# Substitutions in a nanobody designed against a DUF86 protein

The target was a DUF86 domain-containing protein from Bacteroidales.

Target sequence: MRERNRDKGRLEDIVFYSNNVKTILDGVSYEDFVNDIRIYYSVMKNIEIIGEAANMLSKDFIETHTELPWKQIIGMRHVLVHGYAQVSNVDLWDTARNDIDPLCQRVLAYLNEIDWQKWIDN

Starting nanobody, numbered sequentially along the chain: EVQLVESGGGLVQPGRSLTLSCAASGFSVGFAYMGWYRQAPGKQRELVAAISYLFTNYADSVKGRFTISRDNAKNSIYLQMNSLRPEDTALYYCARITADGRIALNVWGQGTQVTVSS

All structures and binding effects here were computed, so read them as predictions rather than measurements.

## Trial 1: Y53V and L54M

Y53V and L54M together greatly reduced predicted binding. In the starting binder's CDR2, Tyr53 lay against target Gln72 and Met76 and hydrogen-bonded to the Gln72 backbone. Binder Leu54 sat in a largely hydrophobic patch that included target Pro69, Ile73 and Leu103. The variant could not be placed reliably on the target. Valine may have lacked reach, or flexible methionine may have fitted less well than leucine.

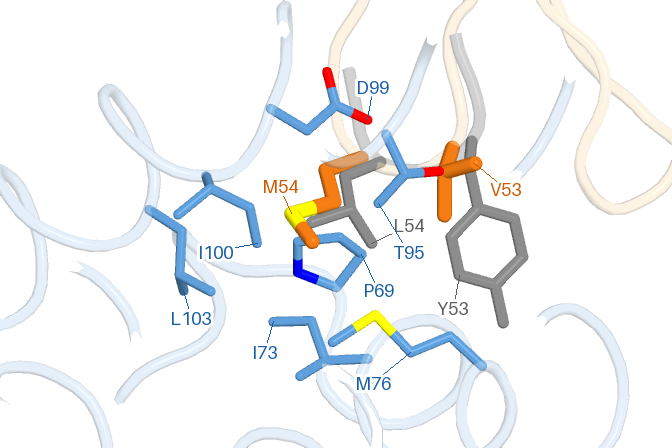
Y53V and L54M near target Pro69, Ile73, Met76 and Asp99, with old side chains gray, new ones orange and target residues blue. The close-ups each come from a single predicted structure, whose polar contacts are dashed; the discussion ignores those that don't recur across predictions.

## Trial 2: F31P and Y53R

Predicted binding improved with F31P and Y53R, and both were carried forward. In binder CDR1, Phe31 had touched target Val87 and Asp91, whereas proline touched only Asp91. Binder Arg53 gave up tyrosine's contacts with target Gln72 and hydrogen-bonded to Thr95, while keeping the Met76 contact and a backbone hydrogen bond to Asp99. Arginine's long stem and polar tip plausibly suited this mixed surface.

Elsewhere, binder Val2, Leu54 and Leu105 gained contacts with target Tyr84, Met76 and Gln86, respectively. Either substitution could have supplied the benefit.

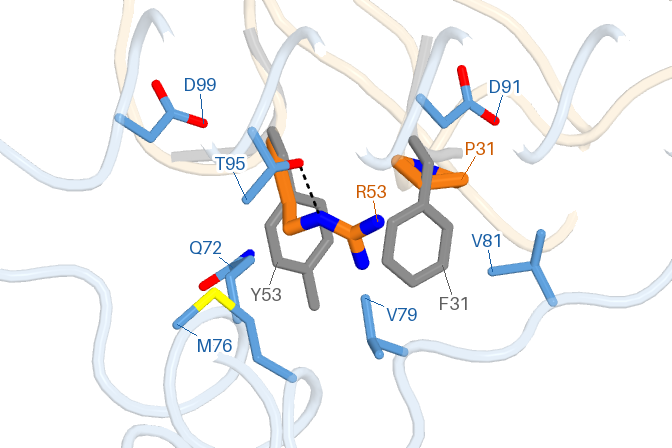
F31P and Y53R beside target Gln72, Met76, Asp91, Thr95 and Asp99.

## Trial 3: F27T and I103L

F27T with I103L left predicted binding essentially unchanged, so the pair was not kept. Binder Phe27 in CDR1 had rested on target Val87, but threonine made no lasting contact. Neither did isoleucine or leucine at CDR3 position 103. Contacts with target Tyr84 and Gln86 also disappeared, as did binder Ala99's backbone hydrogen bond to target Asp94, suggesting that these interactions were dispensable.

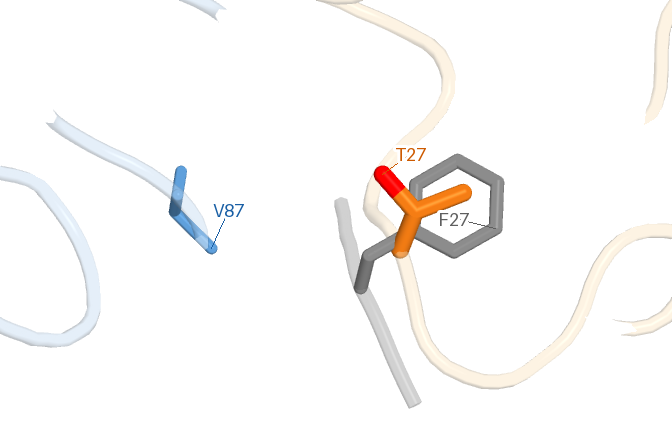
F27T next to target Val87.

## Trial 4: S52N and R96M

Combining S52N with R96M sharply reduced predicted binding. Binder Ser52 in CDR2 had hydrogen-bonded to target Asp99, and binder Arg96 in CDR3 had formed salt bridges with target Asp91 and Asp94. No dependable complex emerged. Methionine cannot supply that charge pairing, and asparagine may have been too long to replace serine.

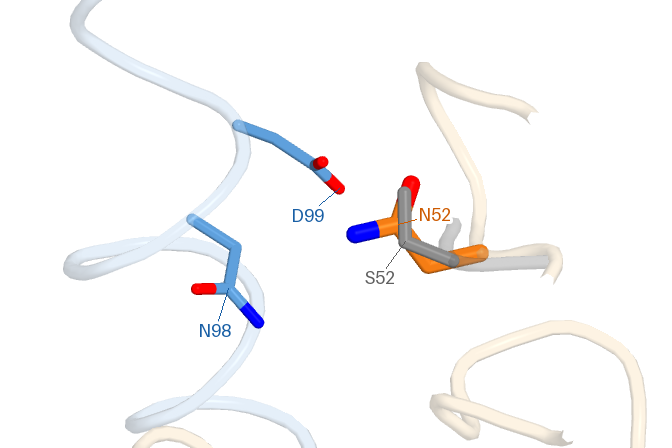
S52N overlaid on the earlier design's pose, near target Asn98 and Asp99.

## Trial 5: L54Y and L105Y

With L54Y and L105Y, predicted binding fell far below that of the best design so far. Binder Leu54 had nestled among target Pro69, Ile73, Met76 and Leu103, while binder Leu105 in CDR3 met target Gln86 and Val87. Tyrosine's larger ring and hydroxyl may have been hard to accommodate, although the variant's placement was too uncertain to show this.

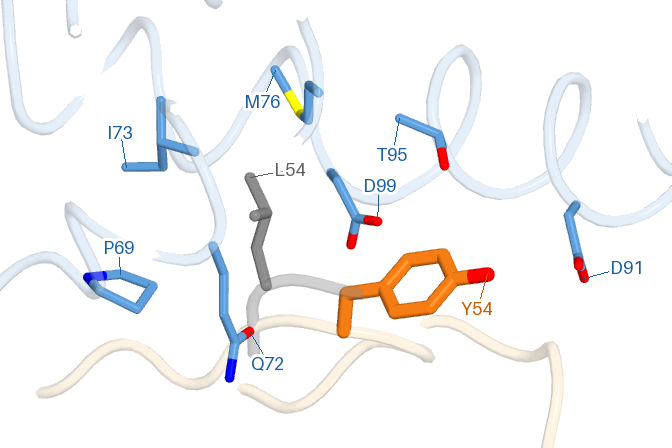
L54Y among target Pro69, Gln72, Ile73 and Met76.

## Trial 6: P31K and A99Y

P31K and A99Y brought a large reduction in predicted binding. Binder Pro31 had touched target Asp91, and the backbone of binder Ala99 in CDR3 had bonded to target Asp94. Lysine might seem a natural partner for this acidic surface, but the variant had no convincing binding position. Losing proline's rigidity or adding tyrosine's bulk could have disturbed the loops.

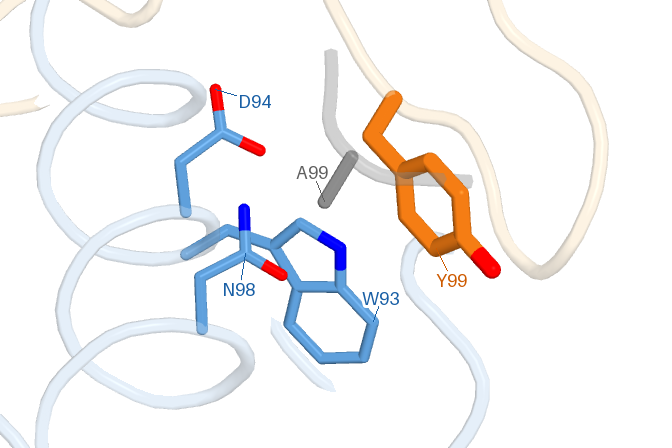
A99Y superimposed on the earlier pose, beside target Trp93, Asp94 and Asn98.

## Trial 7: I97Y and A99H

Predicted binding was greatly reduced by I97Y and A99H. In the binder's CDR3, Ile97 had only grazed target Asp94, and Ala99 had bonded to it through the backbone. The new contacts could not be established. Rings at these positions may have crowded the target helix or reshaped the loop.

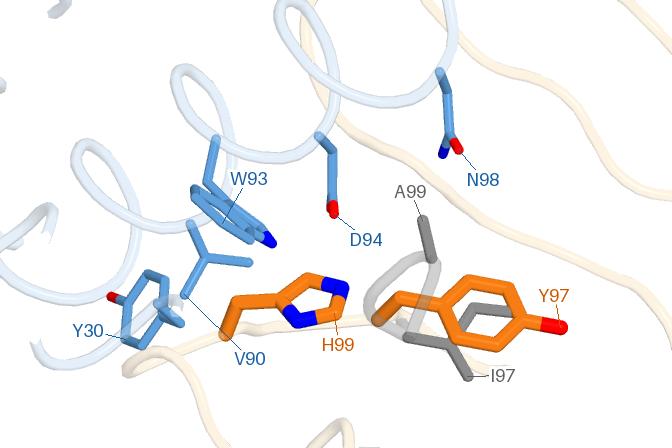
I97Y and A99H laid onto the earlier pose, near target Tyr30, Trp93 and Asp94.

## Trial 8: F27T and R53S

Pairing F27T with R53S strongly reduced predicted binding. Binder Phe27 had contacted target Val87, and binder Arg53 had reached target Met76 and Thr95. No trustworthy arrangement was found for the variant. Since F27T was tolerated in trial 3, suspicion fell on serine, which was probably too short to span that gap.

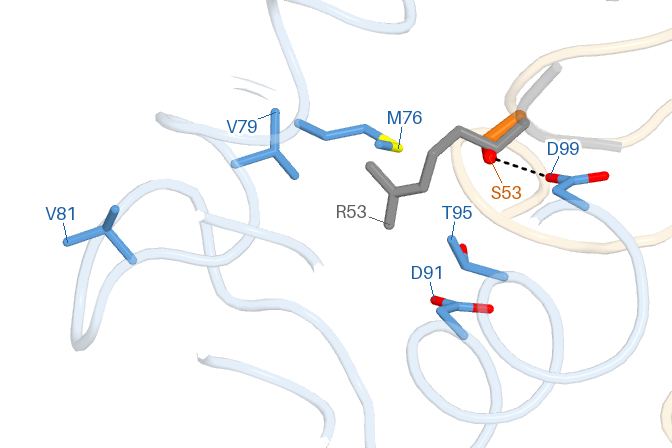
R53S facing target Met76, Thr95 and Asp99.

## Trial 9: A32D and S52R

A32D plus S52R left predicted binding much reduced. Binder Ala32 in CDR1 had brushed target Asp91, so aspartate there risked charge repulsion. Arginine could in principle pair with target Asp99, but it may not have fitted where the small binder Ser52 had made its hydrogen bond. The modelled complex was too uncertain to confirm either idea.

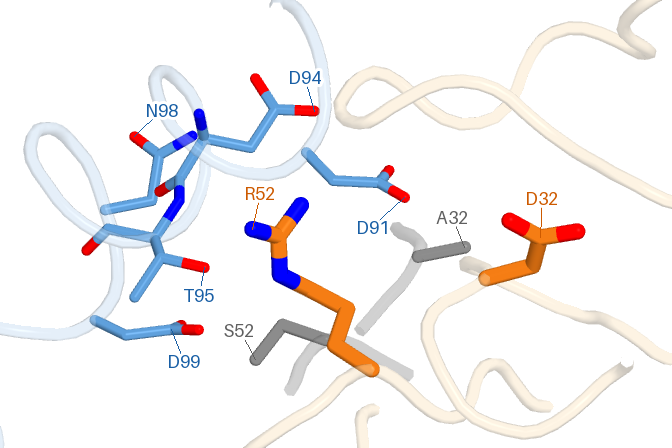
A32D and S52R alongside target Asp91, Asp94, Asn98 and Asp99.

## Trial 10: S52P and L105D

Predicted binding dropped steeply with S52P and L105D. Proline lacks the hydroxyl that binder Ser52 had offered target Asp99, and aspartate put a charge where binder Leu105 had lain against target Gln86 and Val87. Either change might explain why the nanobody no longer had a well-defined position on the target.

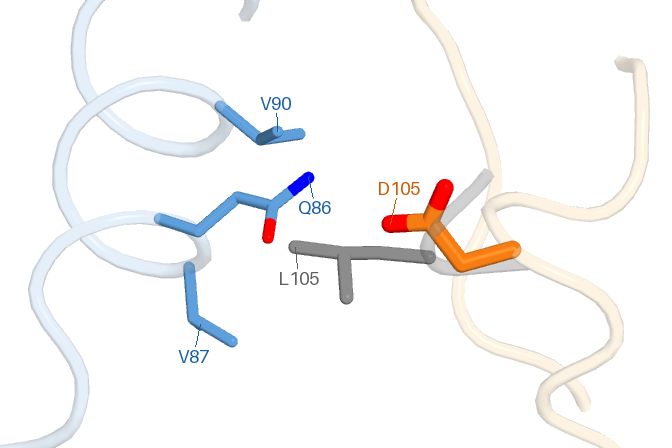
L105D overlaid on the earlier pose, by target Gln86, Val87 and Val90.

## Trial 11: A32H and R53S

A32H and R53S reduced predicted binding by a wide margin, leaving no reliable interface to inspect. Histidine added bulk where binder Ala32 had just reached target Asp91. Serine again removed the long binder side chain that met target Met76 and Thr95. This echoed trial 8, although R53S was never tested alone.

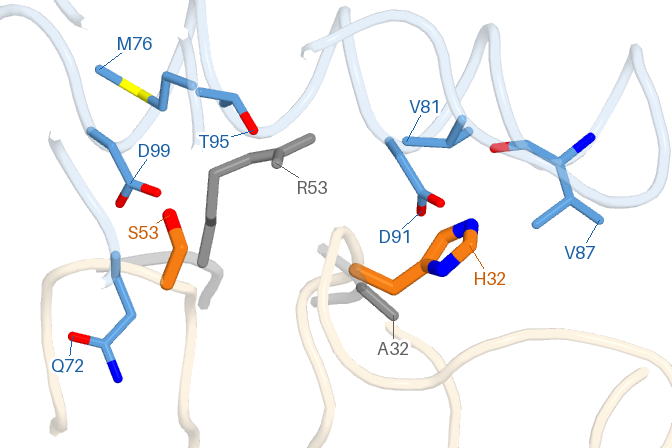
A32H and R53S placed on the earlier pose, with target Met76, Asp91 and Thr95.

## Trial 12: T98M and D100L

After T98M and D100L, predicted binding was severely reduced. In CDR3, binder Thr98 had leaned on target Val90, and binder Asp100 had only skimmed target Trp93. Hydrophobic replacements looked compatible with those neighbors, yet no credible complex formed. The earlier contacts did not explain so large a loss.

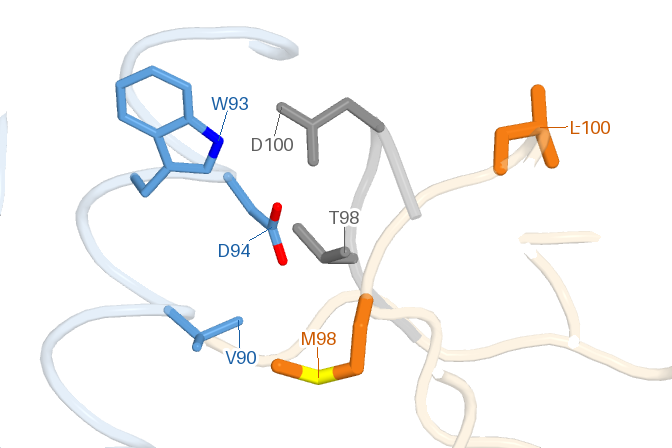
T98M and D100L superimposed on the earlier pose, near target Val90, Trp93 and Asp94.

## Trial 13: S52R and R96S

S52R with R96S greatly reduced predicted binding. As in trial 4, the binder lost both the serine bonded to target Asp99 and the arginine paired with target Asp91 and Asp94, and its placement became uncertain. An arginine at binder position 52 did not compensate, suggesting that preserving the net charge was not enough.

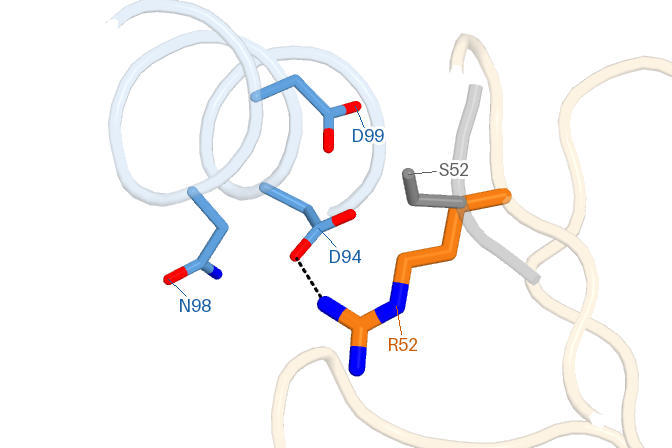
S52R near target Asp94, Asn98 and Asp99.

## Trial 14: R53Y and I103L

Predicted binding stayed about level with R53Y and I103L, and the best design so far was retained. The restored binder Tyr53 traded target Thr95 for its original Gln72 interactions, keeping those with Met76 and Asp99. Binder Leu54 lost touch with target Met76 and Leu103, as did binder Val2 with target Tyr84. Tyrosine and arginine thus both seemed workable. This hinted that F31P had contributed in trial 2, though I103L clouded the comparison.

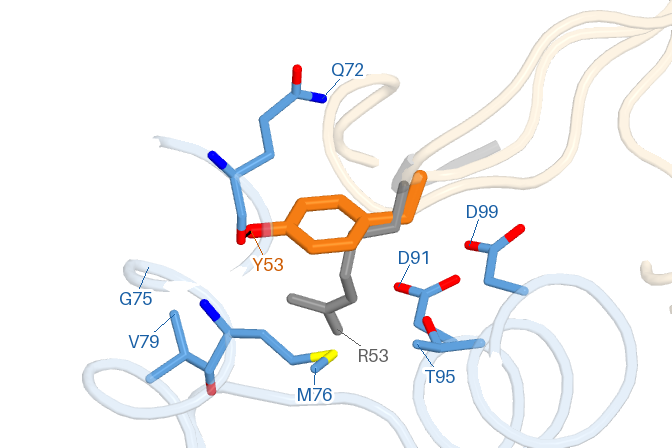
R53Y beside target Gln72, Met76, Thr95 and Asp99.

## Trial 15: T98S and I103L

T98S and I103L improved predicted binding, and both were carried forward. Binder Thr98 had touched target Val90, but neither Ser98 nor Leu103 of the binder made a lasting contact. Instead, binder Arg96 now lay against target Val90. Binder Ala99 met target Tyr30 and switched its backbone hydrogen bond from target Asp94 to Trp93. Contacts with target Tyr84 and Gln86 were lost.

The benefit may have come indirectly, from CDR3 settling differently. I103L had brought no gain with other partners, which pointed toward T98S or the combination.

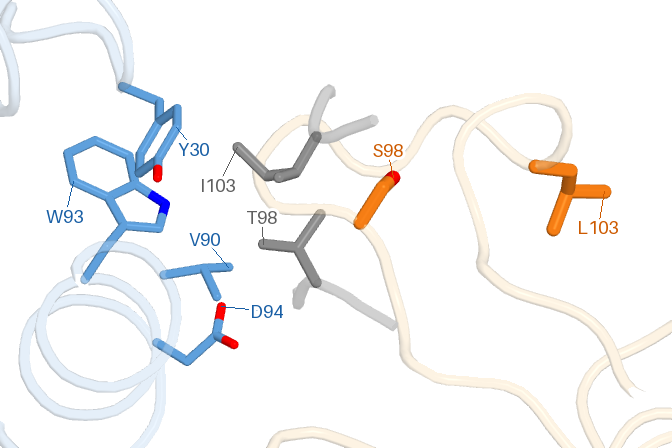
T98S and I103L with target Tyr30, Val90, Trp93 and Asp94.

## Trial 16: Y33V and I97T

Y33V and I97T reduced predicted binding relative to the best design so far. Binder Tyr33 in CDR1 had covered target Asp94 and Asn98, whereas valine reached only Asp94. Binder position 97 remained in glancing contact with that aspartate. Binder Arg96 lost its salt bridge to target Asp94 and its Val90 contact, and binder Ala99 left target Tyr30. Binder Leu103 picked up target Tyr30 and Val90, apparently without making up the difference.

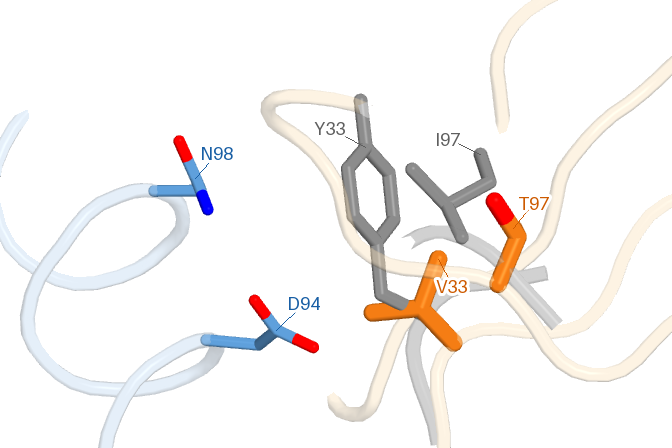
Y33V and I97T next to target Asp94 and Asn98.

## Trial 17: R53A and L54D

R53A together with L54D produced a large drop in predicted binding, with no clear bound arrangement. Alanine lacked the reach of binder Arg53 toward target Met76 and Thr95. Aspartate in place of binder Leu54 would have put a negative charge in a hydrophobic patch beside target Asp99, probably incurring both desolvation and repulsion.

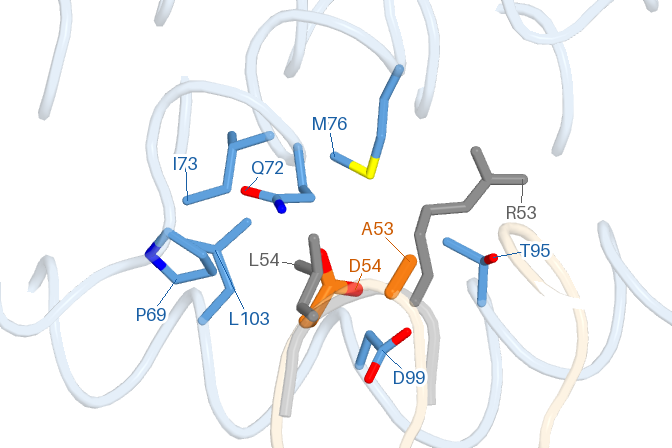
R53A and L54D laid onto the earlier pose, among target Ile73, Met76, Thr95, Asp99 and Leu103.

## The final design and what the predictions favored

The best design overall came from trial 15 and carried F31P, Y53R, T98S and I103L. Its predicted binding was greatly improved over the start, and its interface was modelled with confidence.

Final sequence: EVQLVESGGGLVQPGRSLTLSCAASGFSVGPAYMGWYRQAPGKQRELVAAISRLFTNYADSVKGRFTISRDNAKNSIYLQMNSLRPEDTALYYCARISADGRLALNVWGQGTQVTVSS

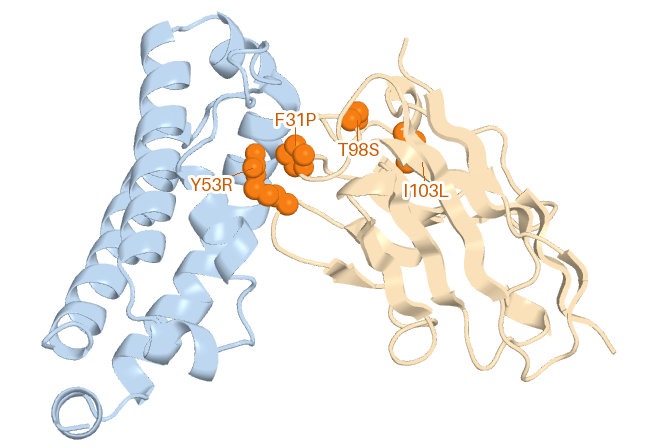
The final complex, with the target pale blue, the binder pale orange and side chains that differ from the start as orange spheres.

The predictions favored a CDR2 built around target Asp99, which hydrogen-bonded to binder Ser52 and the backbone at positions 53 and 54. They supported a small hydroxyl side chain at 52, a long one such as arginine or tyrosine at 53, and leucine at 54. Binder Phe55, never varied, extended the hydrophobic contact to target Leu68, Pro102 and Leu103.

Along target Asp91 and Asp94, the favored binder had a positive Arg96, an aromatic Tyr33 and a compact Pro31. Its CDR3 combined small Ser98 and Ala99 with Leu103.

Because substitutions came in pairs, the warnings for individual positions remain inferences. The predictions favored binders that avoided replacing Ser52 or Leu54, shortening residue 33 or 53, neutralizing Arg96, adding bulk at 32 or 97 to 99, or putting tyrosine or aspartate at 105.